A binder for this site on a Bacteroidota phosphoribosylpyrophosphate synthetase faces a mixed chemical problem. Exposed leucine, valine and isoleucine side chains lie among acidic and polar groups, and covering the former risks stripping water from the latter. Every structure and outcome here comes from computation, with nothing measured.

The target sequence: MEKTNMDSLVTVLAAVEKLGFQSQFEVNGKNLVSLKTDQHFLSTEVKIAHYYRFEGESSPDDSSIMYAIECNTGEKGTLIDGYGPSANLETANFITTVNSIKK

The starting binder, a nanobody: EVQLVESGGGLVQPGGSLTLSCAASGFIFSEALLAWYRQAPGKKRELVAGIESDGSIKYMDSVKGRFTISRDNAKNSVYLQMNSLRAEDTAVYYCAALGRSSSDPSKYRRYWGQGTLVTVSS

Backbone model:
């Protein structure tokens, strides 16, 4: 996985969208849900192509992380979460599960 | 409930100006990334301008020098000043926010307005 601290969130988001990561994902339970297509994906059905961490303005609690995700259907998009104490538990668990799966 | 309500769209002649406004509620505005996107008929939605909570700004190349994005955290509002408008700027313009809702601040989500139509024609 990649980490970058060179650019702002808006700049990186625009860049990954140009690479085809246009869908917006959210984790609900154990599934990644596309807000574009309303399709649901298990952790075995996706891979994380890149990730980017962004520092918060006033404290570490404001930090965020963006995952560029490719689904087995070819759908590409982003999943954005808080980092550290503000991280969403369902999202963090989903990402951990994805990372633990070997190809 | 998160709401983003755009206003200021309309018909304008080439070379004219418009100011788009977006009033927001239901999320932590001061920490949010705010953006304007546009979608012309038959084209993909594209980022026009974005402004982060720290004031960092991005413009698409074709609007640099003509458009200005700004935010007013006291009014929970984001603006797009559009000058020197061209026919290719014709599109539905969407206000977007990336942030945490006030009712469920554990999740980041991108929120969208309904869009406001800008038509540039003679």
């Amino acid at each position: 996985m990649e980490k970058t601290n060179m650019d702002s969130l808006v700049t990186v988001l625009a860049a990954v969208e140009k690479l085809g990561f246009q869908s917006q994902f959210e984790v609900n339970g154990k599934n990644l849900v596309s807000l574009k297509t309303d399709q649901h994906f298990l952790s075995t059905e996706v891979k994380i192509a890149h990730y980017y961490r962004f520092e918060g303005e006033s404290s570490p609690d404001d930090s965020s992380i963006m995952y560029a995700i490719e689904c087995n259907t070819g759908e590409k998009g982003t999943l954005i979460d808080g980092y550290g104490p503000s991280a969403n538990l369902e999202t963090a668990n989903f990402i951990t599960t994805v990372n633990s799966i070997k190809k | 409930e998160v709401q983003l309500v755009e206003s200021g769209g309309g018909l304008v002649q080439p070379g004219g100006s418009l100011t788009l406004s977006c009033a927001a509620s239901g999320f932590i505005f001061s920490e949010a990334l705010l953006a304007w996107y546009r979608q012309a008929p038959g084209k993909k939605r594209e980022l026009v301008a974005g402004i982060e909570s720290d004031g960092s700004i991005k413009y698409m190349d074709s609007v640099k020098g003509r458009f200005t994005i700004s935010r007013d955290n006291a009014k929970n509002s984001v603006y797009l000043q559009m000058n020197s408008l061209r026919a290719e700027d014709t599109a539905v313009y969407y206000c977007a926010a990336l942030g945490r809702s006030s009712s469920d601040p554990s999740k980041y989500r991108r929120y969208w307005g309904q869009g406001t139509l800008v038509t540039v024609s003679s």

Numbering runs sequentially along each chain, without an antibody scheme. Mutated residues always belong to the binder.

We begin in the CDR3 loop, with isoleucine in place of Leu98 and tyrosine in place of Arg110. Leu98 rests on target Leu9 and Ile80, while Arg110 meets target Leu13 and Gln24 and forms a salt bridge with Glu17. Predicted affinity rises, and both mutations are kept. Ile98 retains only Ile80, but Tyr110 lies against target Gln24, Leu35 and Ile80 and hydrogen-bonds to Thr78. A ring with a polar tip plausibly suits this mixed patch.

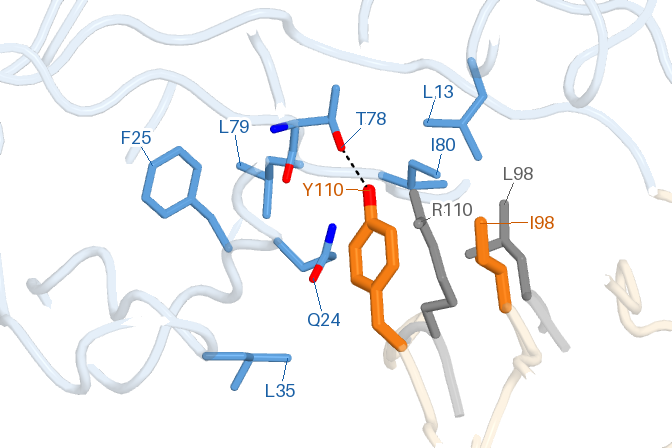
Tyr110 and Ile98 near target Gln24, Thr78 and Ile80, with old side chains gray, new ones orange and target residues blue. Throughout, dashed lines are the polar contacts of just the one model drawn; the description keeps to bonds found in a majority of the models.

The next mutant alters CDR2, with arginine in place of Gly50 and serine in place of Glu52. Gly50 grazes target Val10, and Glu52 hydrogen-bonds to target Ser8 and the backbone of Leu9 and Val10. It ranks far lower than the best design so far, with no reliable bound structure. Crowding by arginine or lost hydrogen bonds could be responsible.

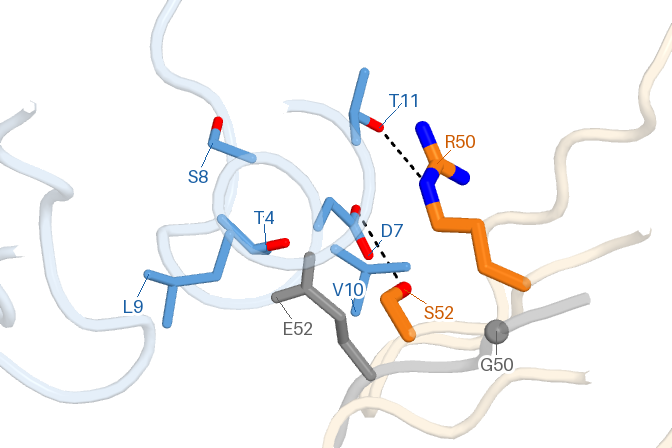
The mutations to Arg50 and Ser52, with target Ser8, Leu9 and Val10.

Now take phenylalanine in place of Leu33, a CDR1 residue touching target Leu9 and Val10, and glutamate in place of Asp54, beside target Glu57. This is a poorer predicted binder. Phe33 additionally reaches target Leu13, and Glu54 still faces a like charge, so the contacts do not explain the decline.

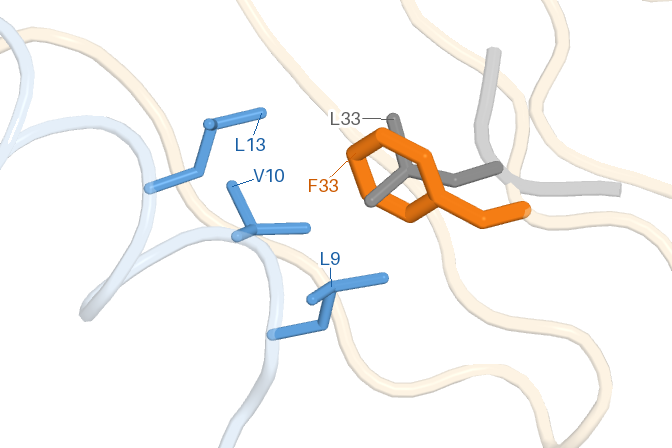
Phenylalanine in place of Leu33, near target Leu9, Val10 and Leu13.

Glycine in place of Asp54 removes the charge beside target Glu57, and comes with aspartate in place of Ser56, which skims target Ser8 and Val10. Predicted affinity is essentially unchanged, and neither is kept. Gly54 hardly reaches Glu57, while Asp56 settles against Ser8. Perhaps the repulsion at this edge costs little.

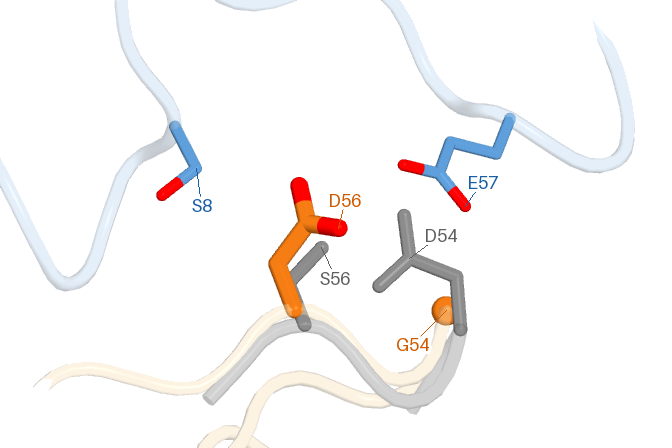
Gly54 and Asp56 with target Ser8 and Glu57.

Consider lysine in place of Arg100 and alanine in place of Tyr108. Arg100 only brushes the target, whereas Tyr108 covers its strand residues Ile80, Asp81 and Gly82. The pair is expected to reduce affinity. Lys100 bonds to the backbone of target Asp61, but Ala108 scarcely reaches the strand, and binder Ser106 and Lys107 lose hydrogen bonds. A large residue at 108 may brace the loop.

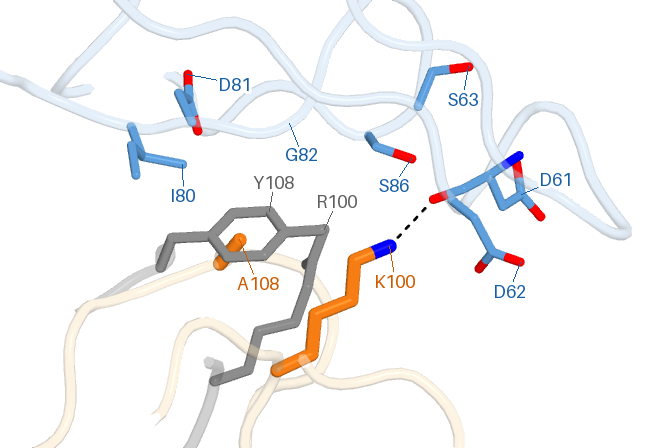
Lys100 and Ala108 with target Asp61, Ile80 and Asp81.

Another mutant has proline in place of Leu33, over target Leu9 and Val10, and isoleucine in place of Tyr108, over the strand. It ranks about level and is set aside. Pro33 keeps Leu9, and Ile108 keeps target Ile80 and Asp81, suggesting that nonpolar bulk can serve at 108 without an aromatic ring.

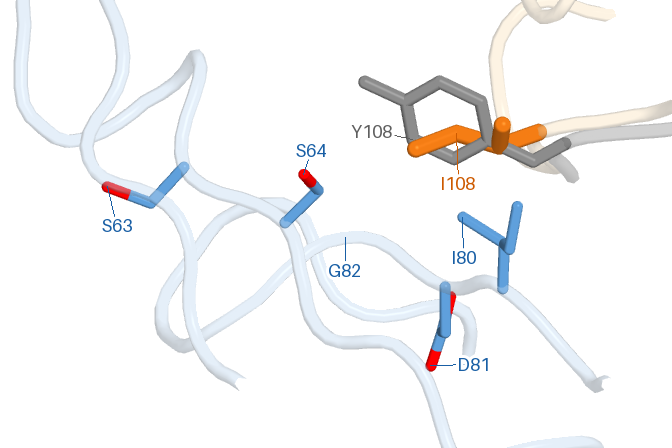
Isoleucine in place of Tyr108, near target Ile80 and Asp81.

Next come tyrosine in place of Leu33 and tyrosine in place of Lys107. The lysine bonds to the backbone of target Val27, leans on Asn88 and pairs with Glu90. Predicted affinity falls sharply, and no dependable complex emerges. Tyrosine cannot replace that salt bridge, though added bulk at 33 may also hurt.

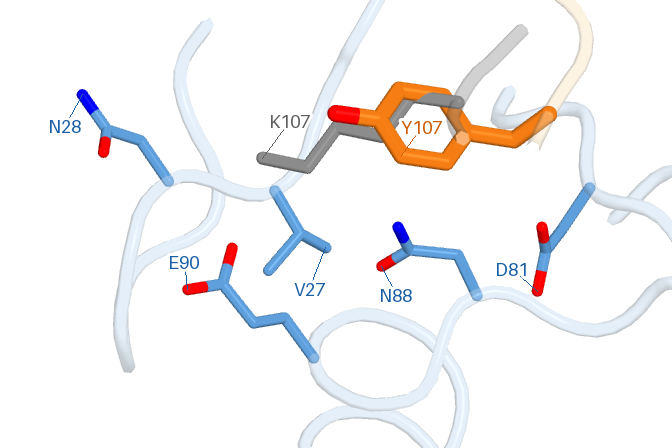
Tyrosine in place of Lys107, with target Val27, Asn88 and Glu90.

Tyrosine in place of Glu52 changes the partner of target Ser8, Leu9 and Val10, while lysine in place of Arg109 changes the partner of target Glu26. The mutant ranks far lower and cannot be placed with confidence. Since lysine preserves the charge at 109, the ring at 52 is the likelier cause.

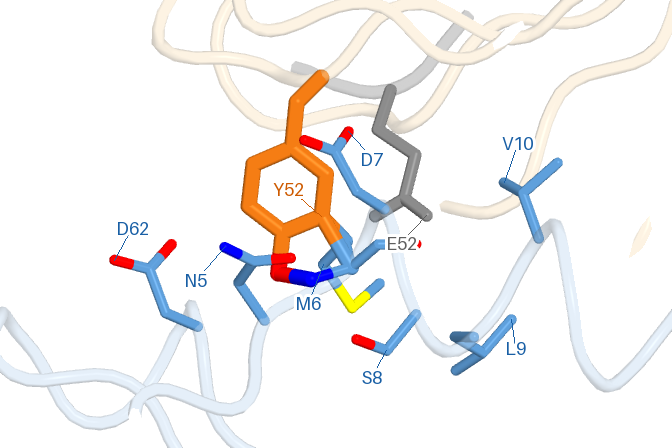
Tyrosine in place of Glu52, with target Ser8, Leu9 and Val10.

At that same helix end we now have aspartate in place of Glu52, together with tryptophan in place of Tyr108 on the target strand. This is a better predicted binder and becomes the best design so far. Asp52 gives up target Ser8 but keeps the backbone bonds to Leu9 and Val10, and Trp108 covers target Ile80 and Asp81. A short carboxylate suits the free amide groups at the start of a helix, although the broader ring could equally explain the gain.

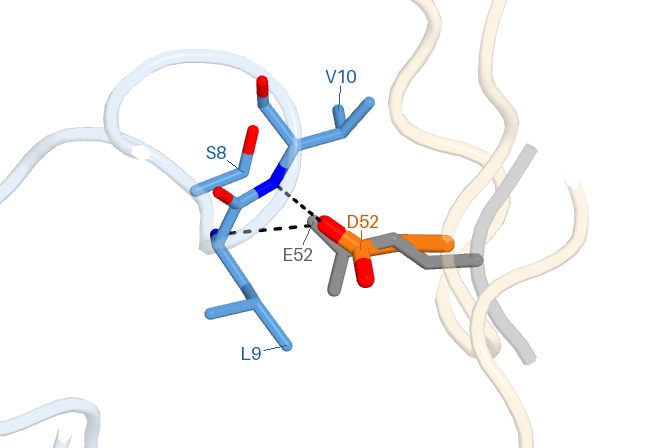
Aspartate in place of Glu52, near target Ser8, Leu9 and Val10.

On this background, histidine in place of Lys107 and leucine in place of Tyr110 alter the partners of target Glu90 and Thr78, respectively. Predicted affinity falls steeply, leaving no trustworthy structure. Histidine is mostly neutral and leucine lacks a hydroxyl, so both polar attachments may suffer.

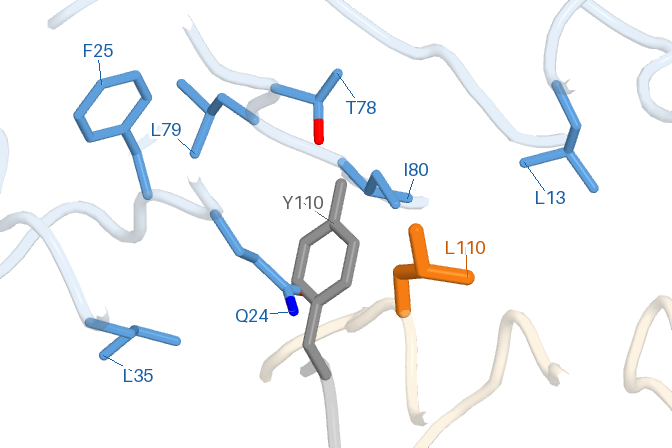
Leucine in place of Tyr110, with target Gln24, Thr78 and Ile80.

Asparagine in place of Asp54 and asparagine in place of Ser56 revisit the edge near target Glu57 and Ser8. The ranking hardly moves, and neither is adopted. The like-charge pairing disappears and Asn56 meets Ser8, but binder Asp52 loses its backbone bonds, possibly cancelling any benefit.

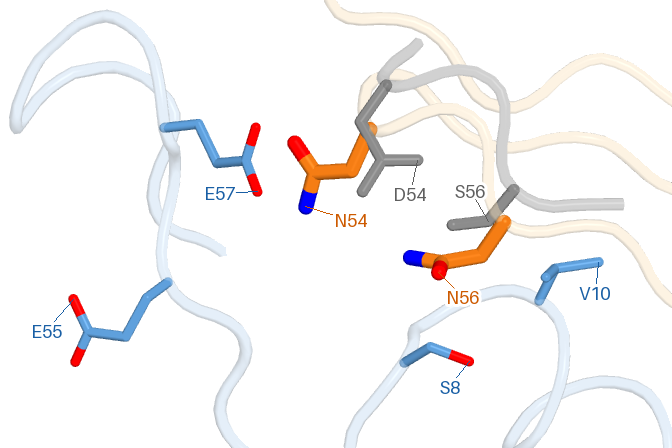
Asn54 and Asn56 with target Ser8 and Glu57.

The following mutant has asparagine in place of Ser106, whose backbone bonds to target Asn88, and arginine in place of Tyr110, which spans target Gln24, Leu35 and Ile80. It ranks lower. Asn106 loses that bond, while Arg110 regains target Glu17 but leaves Leu35 and Ile80. The salt bridge apparently does not repay these losses.

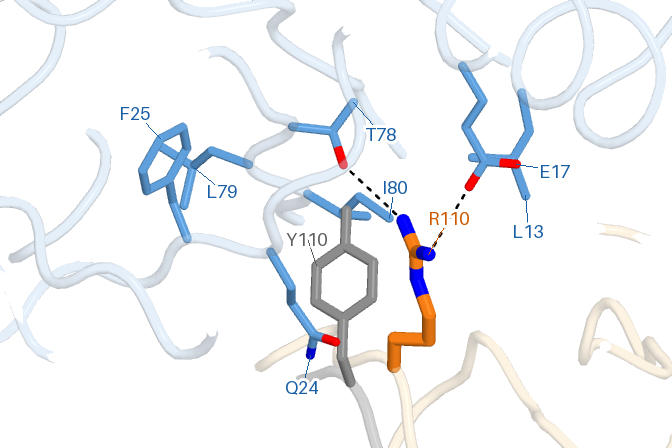
Arginine in place of Tyr110, near target Glu17, Gln24 and Thr78.

Arginine in place of Tyr110 appears again, now with asparagine in place of Lys107, the partner of target Val27 and Glu90. This is a much poorer predicted binder. Arg110 keeps most of the tyrosine's contacts, but Asn107 bonds only to target Asn88. Comparison with the previous mutant suggests that losing the lysine is especially costly.

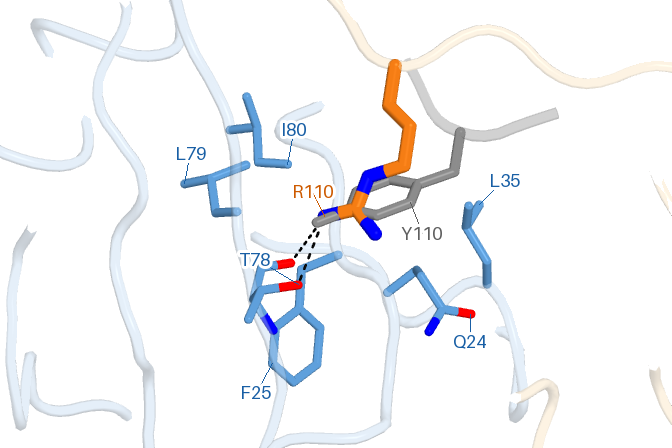
Arginine in place of Tyr110, near target Gln24, Thr78 and Ile80.

Phenylalanine in place of Trp108 and serine in place of Tyr110 change both rings resting on target Ile80. Predicted affinity falls. Phe108 still covers the strand and adds target Ser64 and Gly82, whereas Ser110 retains only target Gln24, making the serine the more probable cause.

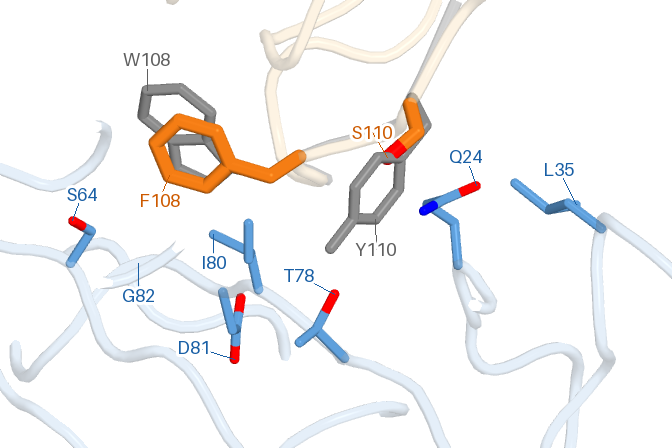
Phe108 and Ser110 with target Gln24, Ser64 and Ile80.

Methionine in place of Gly50 and methionine in place of Asp52 both affect residues facing target Val10. The mutant ranks far lower, with no credible docking. Methionine cannot mimic the carboxylate's hydrogen bonds, and position 50 may lack room for it.

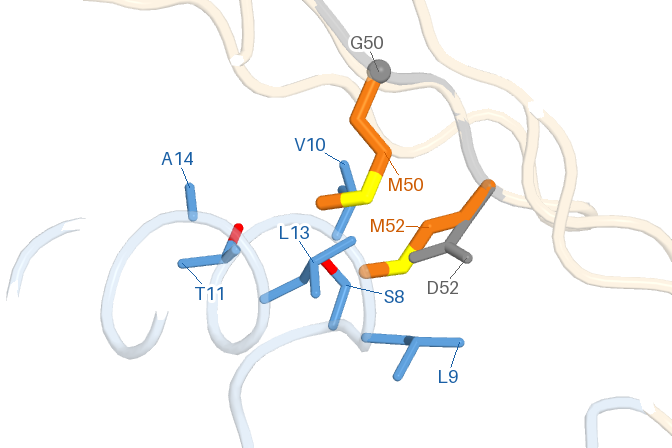
Met50 and Met52 laid onto the earlier design's pose, near target Leu9, Val10 and Ala14.

Threonine in place of Lys107 and glycine in place of Tyr110 shorten the residues reaching target Glu90 and Thr78. They are expected to reduce affinity greatly, and the binding geometry is unresolved. CDR3 has probably lost both a charged anchor and a packing surface.

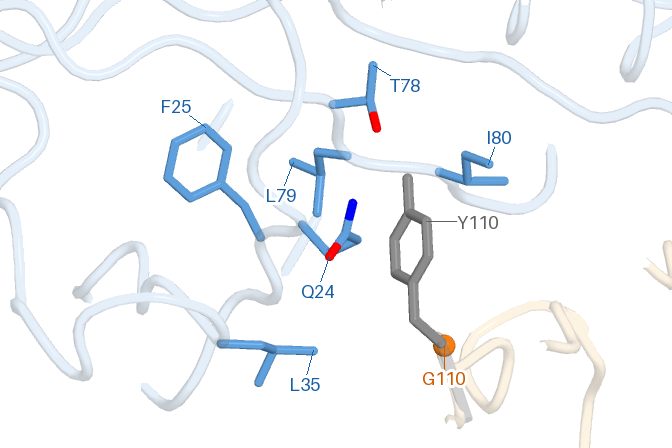
Glycine in place of Tyr110, laid onto the earlier design's pose near target Gln24, Thr78 and Ile80.

Now consider tyrosine in place of Lys58, which lies along target Val10 and Ala14, and lysine in place of Arg100, which has no stable partner. Predicted affinity rises, and both are carried forward. Tyr58 covers the same residues, Lys100 just brushes target Asp61, and binder Ser106 regains a hydrogen bond to target Asn88. A ring may suit this nonpolar helix face better than lysine does, though its effect is not isolated.

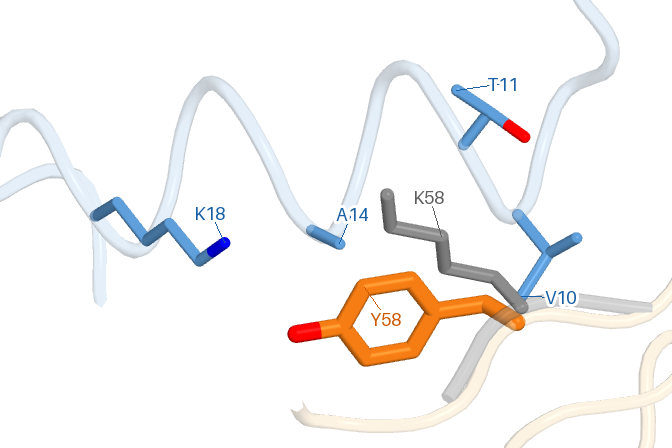
Tyrosine in place of Lys58, near target Val10 and Ala14.

Tryptophan in place of Leu33 and valine in place of Asp52 both alter contacts with target Leu9 and Val10. The result is a far poorer predicted binder. Trp33 touches only Leu9, and Val52 touches Val10 without hydrogen bonding, probably leaving the helix amides unsatisfied.

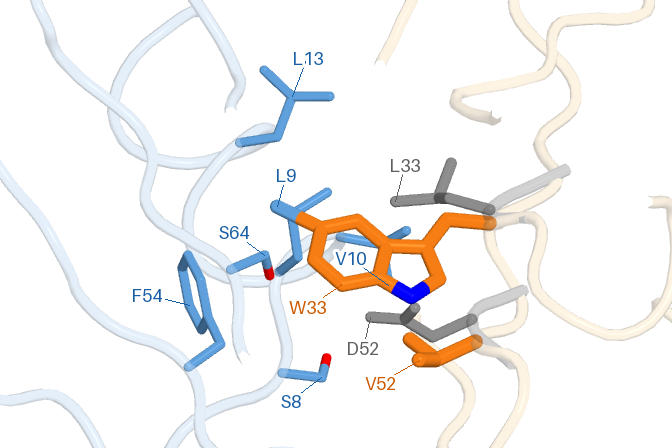
Trp33 and Val52 with target Leu9 and Val10.

Glycine in place of Leu33 and asparagine in place of Tyr110 change residues covering target Leu9 and Ile80, respectively. This mutant ranks much lower. Gly33 hardly meets the helix, Asn110 engages only target Gln24, and binder Tyr58 loses its contacts. Reduced nonpolar burial on both patches is the likely reason.

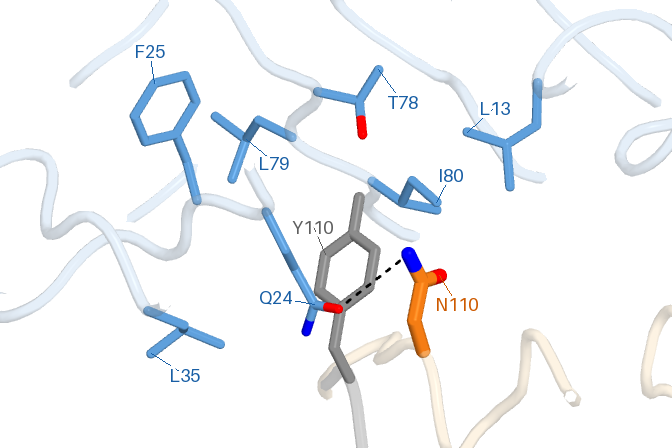
Asparagine in place of Tyr110, with target Gln24, Leu35 and Ile80.

The best design overall carries Asp52, Tyr58, Ile98, Lys100, Trp108 and Tyr110. It ranks far higher than the start, although its predicted interface is only moderately confident.

Its sequence: EVQLVESGGGLVQPGGSLTLSCAASGFIFSEALLAWYRQAPGKKRELVAGIDSDGSIYYMDSVKGRFTISRDNAKNSVYLQMNSLRAEDTAVYYCAAIGKSSSDPSKWRYYWGQGTLVTVSS

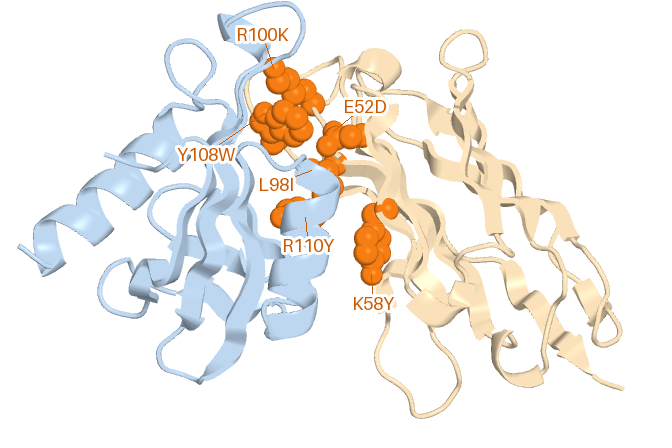
The whole final complex, with the target pale blue, the binder pale orange and side chains that differ from the start as orange spheres.

The predictions favor a binder that holds both the target's helix and its neighbouring strands. At the helix, they favor a carboxylate at binder position 52 for the backbone of target Leu9 and Val10, a medium nonpolar residue at 33, and probably a ring at 58. On the strands, they favor nonpolar bulk at 108 and tyrosine at 110 around target Ile80, with lysine at 107 linking target Val27 and Glu90. Binder positions 54 and 56 appear tolerant. Because mutations come in pairs, the warnings remain inferences: avoid long side chains at 50, aromatic rings or glycine at 33, small residues at 108 or 110, and loss of charge at 52 or 107.